Scientist: The target is a nucleotidyltransferase family protein from an unclassified Salinisphaera, possibly just one domain of it.

Its sequence is: MIRADYNPYMHALIENNRRAIAELCRRHRVHRLEVFGSLLRDDFDARDSDVDLIVEFEQDAAHSFENYLALKESLEHLFERSVDLIEPRTIRNRRLRHYIEQSKSSVYDAA

The starting design, a 70-residue minibinder, is: DPFDELQVLLFLVKDPEGIRENKEEYKEEFENLQKELAEPEEKARLERIFKRYPEQQKKFEELKAKLESQ

Predicted starting complex, target first:
Amino acid sequence: MIRADYNPYMHALIENNRRAIAELCRRHRVHRLEVFGSLLRDDFDARDSDVDLIVEFEQDAAHSFENYLALKESLEHLFERSVDLIEPRTIRNRRLRHYIEQSKSSVYDAA
Amino acid sequence: DPFDELQVLLFLVKDPEGIRENKEEYKEEFENLQKELAEPEEKARLERIFKRYPEQQKKFEELKAKLESQ
């Protein structure tokens, strides 16, 4: 379910690409992928907005920055726009954490 | 992993209000990050990554300029 700050372009972007997203997540050993919004802005031109994602990789995978960048690049090609890909274990900023918790929605879950 | 922390900083600095309110904290985090990246193994890895992904190098230099200027 999408938050009350629903962005129809972001929702359609995710839903239209769920199969391709799942294939990328399996290839890159992603455990969970979530979208969080730049949706607090009243900007109607949301089609130019970055896609903001939270990624959790599988613990036993070769978790490397190169794998992260390859996934990010593939997602940018898929969405035809810039992607912010953030791992939750590095989030220390309280404002960012709060923003993410208010707006995040599941995209892919390996289990 | 210092590269994961780099990506969080890159996201945080997109918000000018966040920079204004947290600039010293972000500067300290970036300085610590740079110390980790100066380790020989990490430096070699960084150079390999920037060669393969030159936009990452551009973003790193922009971050440095943003946090070191004011």
């Amino acid at each position: 379910m999408i938050r009350a700050d629903y962005n129809p372009y972001m929702h359609a972007l995710i839903e239209n690409n769920r199969r391709a997203i799942a294939e990328l997540c399996r290839r890159h050993r992603v455990h969970r992928l979530e979208v969080f919004g730049s949706l607090l802005r009243d900007d109607f031109d949301a089609r130019d907005s970055d896609v903001d994602l939270i990624v959790e990789f599988e613990q036993d995978a070769a978790h490397s920055f190169e794998n992260y960048l390859a996934l990010k690049e593939s997602l940018e090609h898929l969405f035809e726009r810039s992607v912010d890909l953030i791992e939750p274990r590095t989030i220390r900023n309280r404002r960012l954490r709060h923003y993410i918790e208010q707006s995040k929605s599941s995209v892919y879950d390996a289990a | 992993d210092p590269f994961d922390e780099l990506q969080v900083l890159l996201f945080l600095v997109k918000d000018p209000e966040g920079i204004r309110e947290n600039k010293e904290e972000y500067k300290e985090e970036f300085e610590n990050l740079q110390k980790e990246l100066a380790e020989p193994e990490e430096k070699a890895r960084l150079e390999r990554i920037f060669k393969r992904y030159p936009e990452q190098q551009k973003k790193f230099e922009e971050l440095k300029a943003k946090l070191e200027s004011q």

What is the site like?

Colleague: The target offers a helical face with F65, Y68 and L69, flanked by acidic E66 and E73. Nearby are a strand carrying D84 and I86, then E87, T90 and the basic R89, R92 and R95. All structures and outcomes here are computed, with no affinity measured. Each trial mutates the best binder so far, the parent.

Scientist: Binder R52, in helix 3, forms a salt bridge with target E73. Would R52Y be preferred over the parent?

Colleague: No, neither is predicted to bind better, so the parent stays. Tyrosine finds no stable partner, which suggests that this bridge is dispensable on its own.

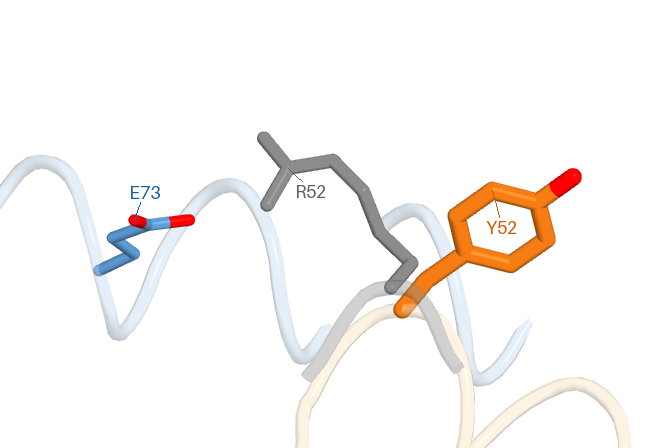
R52Y beside target E73, with the old side chain gray, the new one orange and target residues blue. Dashes in these pictures mark polar contacts in a single prediction; only those that persist from model to model count as bonds in the text.

Scientist: Binder R45, also in helix 3, grazes target F65 and E66. Would R45N be an upgrade?

Colleague: No, the prediction is more of a wash. The shorter asparagine makes no lasting contact, but there was probably little to lose.

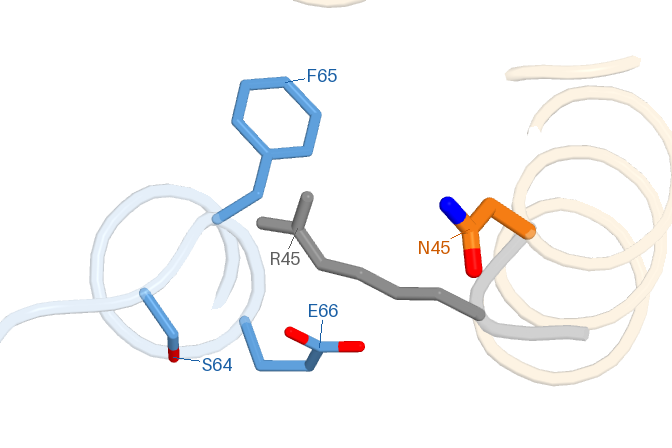
R45N with target S64, F65 and E66.

Scientist: Binder V8, in helix 1, rests against target T90. Is V8D worse than the parent?

Colleague: No, it's predicted to bind better and becomes the parent. Aspartate keeps the T90 contact and adds a salt bridge to target R89. The pose shifts, and binder D15 gains a hydrogen bond to target N93. An acid plausibly suits this arginine-rich edge, though the repositioning may contribute too.

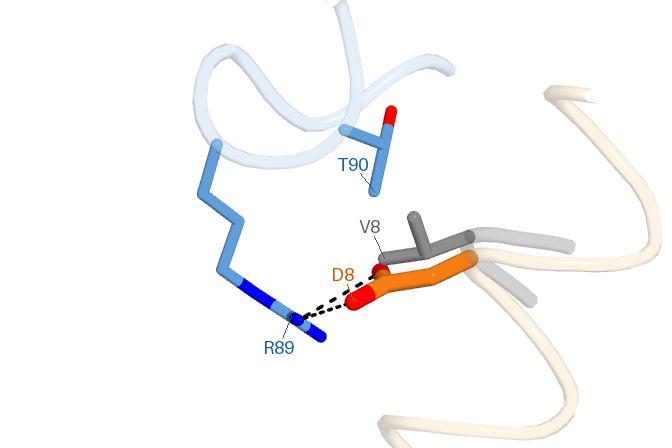
V8D with target R89 and T90, the old binder overlaid on the new pose.

Scientist: In this parent, E17 of helix 2 pairs with target R95. Would E17K be favored?

Colleague: No, the parent is predicted to bind better. The variant has no reliable placement to inspect, but lysine would presumably turn an attraction to R95 into repulsion.

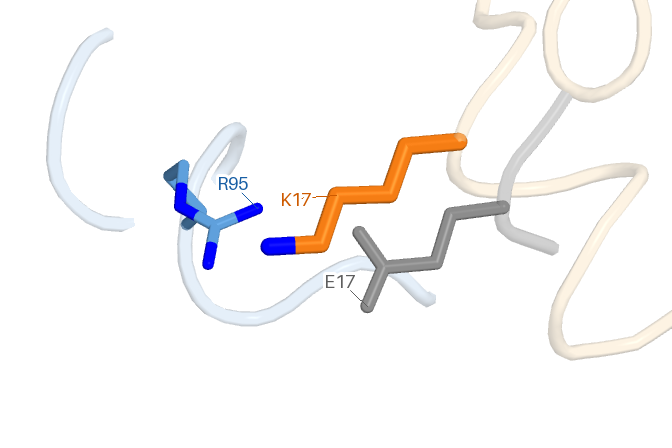
E17K with target R95.

Scientist: Binder F11, in helix 1, lies against target I86, I91 and L96. Suppose we swap in F11R. Is that an upgrade?

Colleague: No, a large predicted downgrade, and the binding arrangement becomes uncertain. A long, charged side chain may be hard to accommodate among those hydrophobic residues.

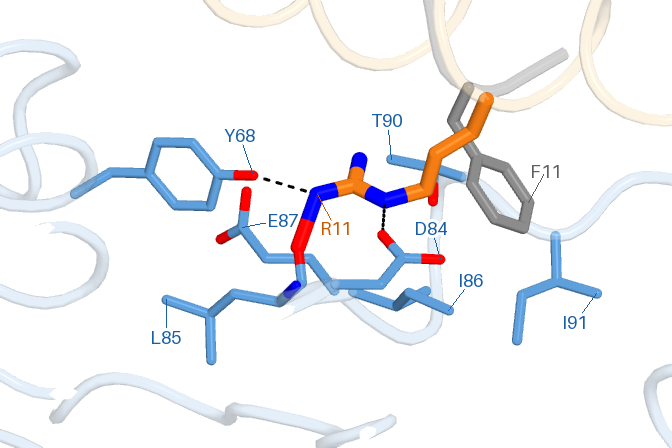
F11R amid target residues including Y68, D84, I86 and I91.

Scientist: Binder I49, in helix 3, sits against target F65 and E66. Is I49H worse?

Colleague: Yes, far worse in the prediction, with no dependable pose. My inference is that a polar ring substitutes poorly for an aliphatic side chain against F65.

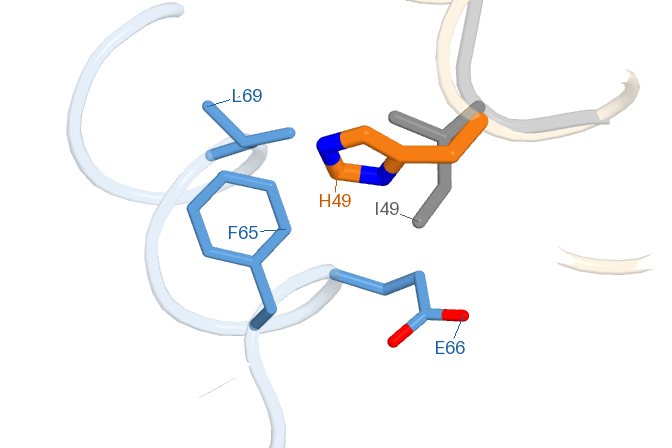
I49H with target F65, E66 and L69, the variant overlaid on the earlier pose.

Scientist: Binder Q56, in helix 4, touches target L69. Would Q56H be the better choice?

Colleague: No, neither has a predicted edge. Histidine keeps L69 and also reaches target K72, while binder D8 switches from target R89 to R92. The extra contact apparently brings no net benefit, and the parent stays.

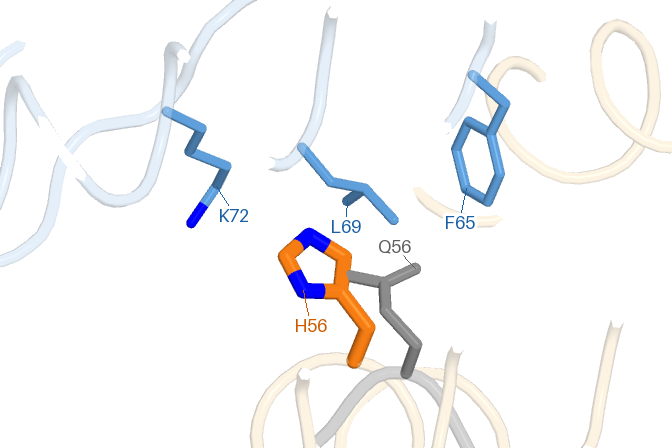
Q56H with target F65, L69 and K72.

Scientist: Back to binder F11 and its contacts with target I86, I91 and L96. Would F11Q be an upgrade?

Colleague: Yes, a large predicted upgrade, and it is carried forward. Glutamine hydrogen-bonds to target Y68. Elsewhere, binder L6 meets target F65, while binder D8 and Y26 engage target R92. Perhaps a less bulky, uncharged residue lets the surrounding surfaces fit together better.

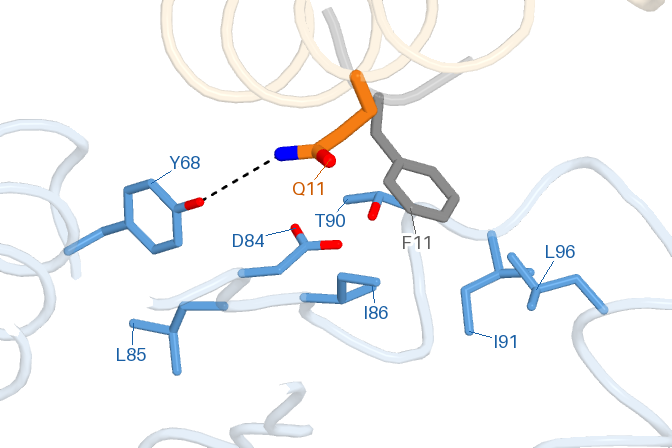
F11Q with target residues including Y68, I86, I91 and L96.

Scientist: Binder Q11 now has that hydrogen bond to target Y68. Is Q11V worse?

Colleague: No, their predicted binding is comparable, and glutamine stays. Valine leans on target T90 instead. Since it cannot make the hydrogen bond, modest size and lack of charge probably matter more here than that bond does.

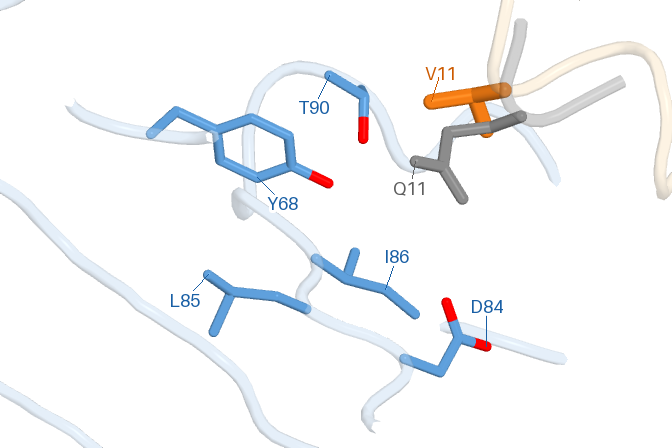
Q11V with target Y68, D84, L85, I86 and T90.

Scientist: Binder D15, in the loop after helix 1, only brushes target N93. Would D15P be preferred?

Colleague: No, the parent is expected to bind far better. Proline holds no steady contact, and the pose moves. Binder Q11 loses target Y68, and binder Y26 loses target R92, although new contacts form with target L96. Proline's constrained backbone may reshape the loop.

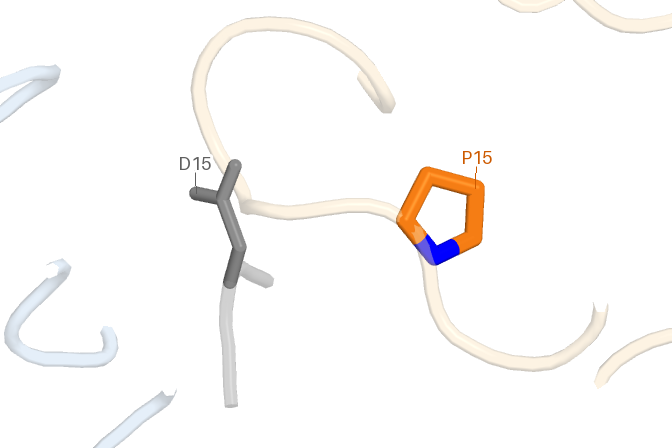
D15P, the old binder overlaid on the new pose, with no target residue near enough to draw.

Scientist: Binder Q7 lies against target F65 and Y68 and hydrogen-bonds to E87. Binder D8 touches target T90 and pairs with R92. Would Q7E and D8T together be an upgrade?

Colleague: Yes, a predicted upgrade, and the pair goes into the parent. Binder E7 contacts target F65, Y68, E87 and T90, while binder T8 nestles against target T90 and R92. Broader packing may outweigh the lost salt bridge and the like charge near E87, but neither mutation can be credited alone.

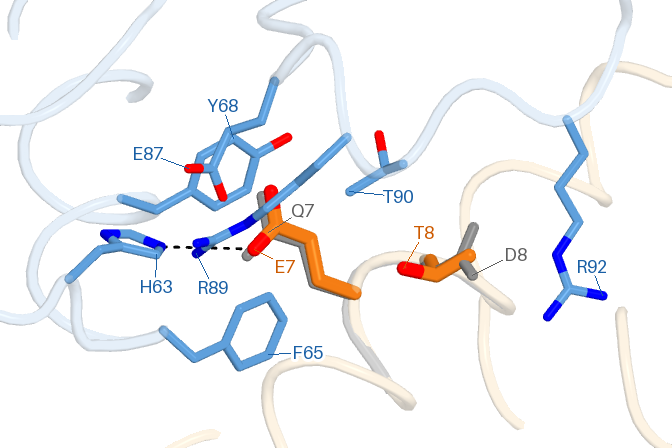
Q7E and D8T with target residues including F65, Y68, E87, T90 and R92.

Scientist: Binder Y53, in the loop after helix 3, covers target L69 and E73. Is Y53I worse?

Colleague: Yes, it's predicted to be much worse, and the model cannot place it confidently. A shorter, branched side chain probably cannot cover the surface that the flat ring does.

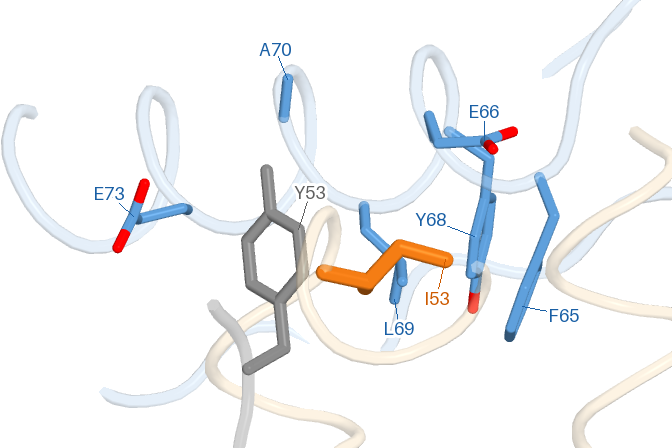
Y53I with target residues including L69, A70 and E73, the variant overlaid on the earlier pose.

Scientist: Binder L9, in helix 1, makes only glancing contact with target R92. Would L9W beat the parent?

Colleague: No, the parent is predicted to bind better. Tryptophan still only skims R92, and binder E5 loses its salt bridge to that arginine. The added bulk may disturb its neighbors without adding useful contact.

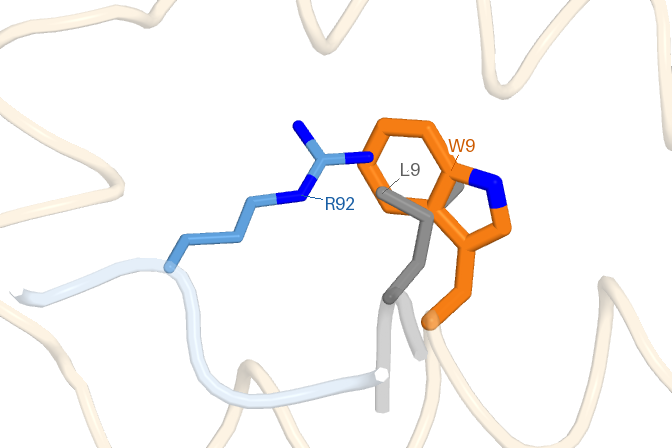
L9W with target R92.

Scientist: Binder D15 still just grazes target N93. Would D15P be an upgrade in the current parent?

Colleague: No, again a large predicted downgrade. The pose shifts, leaving proline faintly touching target D84. Seeing this in two parents strengthens the idea that the loop's backbone matters.

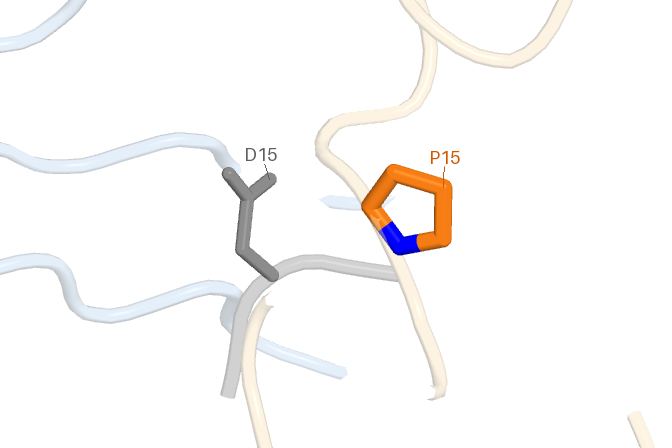
D15P, the old binder overlaid on the new pose, with no target residue in drawing range.

Scientist: Binder E5 pairs with target R92, and binder E7 contacts target F65, Y68, E87 and T90. Is E5F together with E7I worse?

Colleague: Yes, far worse by prediction. Binder F5 lies against R92 without a salt bridge, and binder I7 keeps only F65 and Y68. Either loss could be responsible. Removing the like charge near target E87 evidently doesn't compensate.

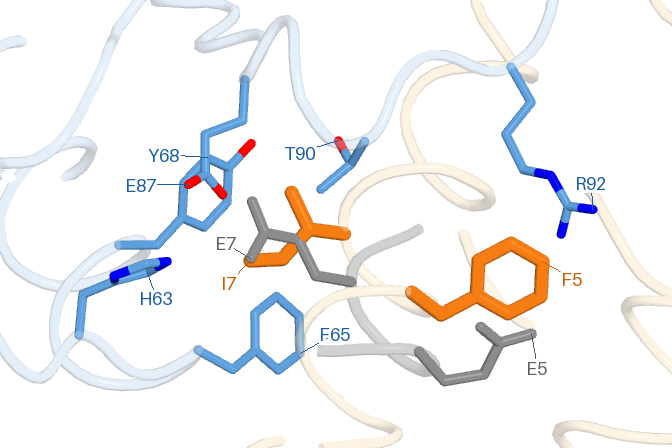
E5F and E7I with target residues including F65, Y68, E87, T90 and R92.

Scientist: Return to binder I49, against target F65 and E66. Would I49V be preferred?

Colleague: No, neither is expected to bind better, so isoleucine stays. Valine retains both contacts. Taken with histidine, this suggests that aliphatic character matters more than exact length.

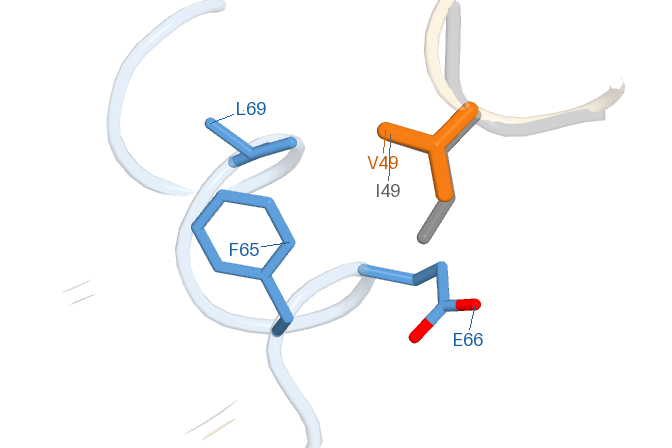
I49V with target F65, E66 and L69.

Scientist: In this parent, binder Q11 lightly touches target Y68, L85, I86 and T90. Would Q11R be an upgrade?

Colleague: No, a steep predicted downgrade. Arginine does form salt bridges with target D52 and D84, but the pose shifts and binder D4 loses its bridge to target R89. Accommodating the long side chain may pull helix 1 out of its preferred seat.

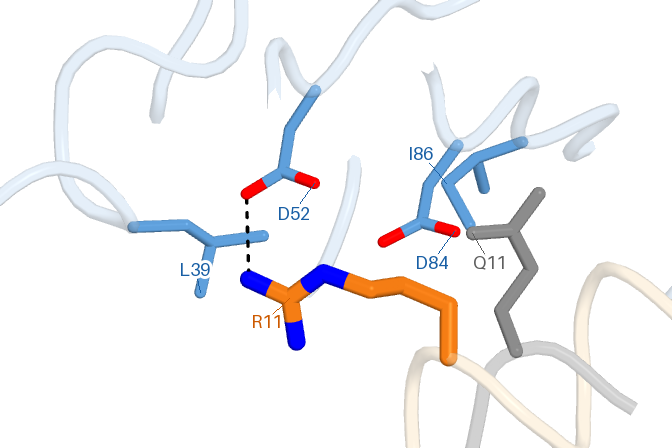
Q11R with target L39, D52, D84 and I86, the old binder overlaid on the new pose.

Scientist: Which design comes out best overall?

Colleague: The one carrying Q7E, V8T and F11Q, with position 8 passing through aspartate on the way. It is predicted to bind far better than the start, with a confidently modelled interface.

Its sequence is: DPFDELETLLQLVKDPEGIRENKEEYKEEFENLQKELAEPEEKARLERIFKRYPEQQKKFEELKAKLESQ

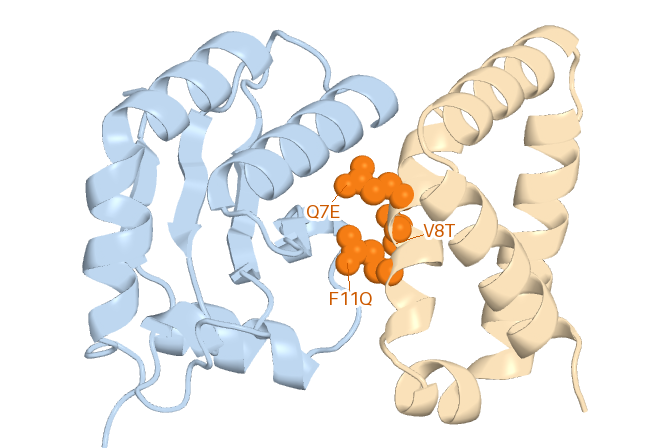
The final complex, with the target pale blue, the binder pale orange and side chains that differ from the start as orange spheres.

Scientist: So what does this target want from a binder?

Colleague: The predictions favor covering the target's F65 and L69 face. Binder F3 and L6 lie against F65, along with an aliphatic residue at 49, either isoleucine or valine. Binder position 53 favors tyrosine over isoleucine against target L69 and E73.

Along the basic edge, they favor acids: binder D4, E5 and E17 face target R89, R92 and R95, respectively, though only E17 was mutated alone. Binder E7 and T8 work as a pair around target T90, and binder position 11 prefers a modest, uncharged side chain such as glutamine or valine. Binder positions 45, 52 and 56 tolerate the substitutions tried.

The predictions argue against tryptophan at binder position 9, proline at 15, lysine at 17, histidine at 49, and making 5 and 7 hydrophobic together. They also disfavor arginine at 11, even when it forms new salt bridges.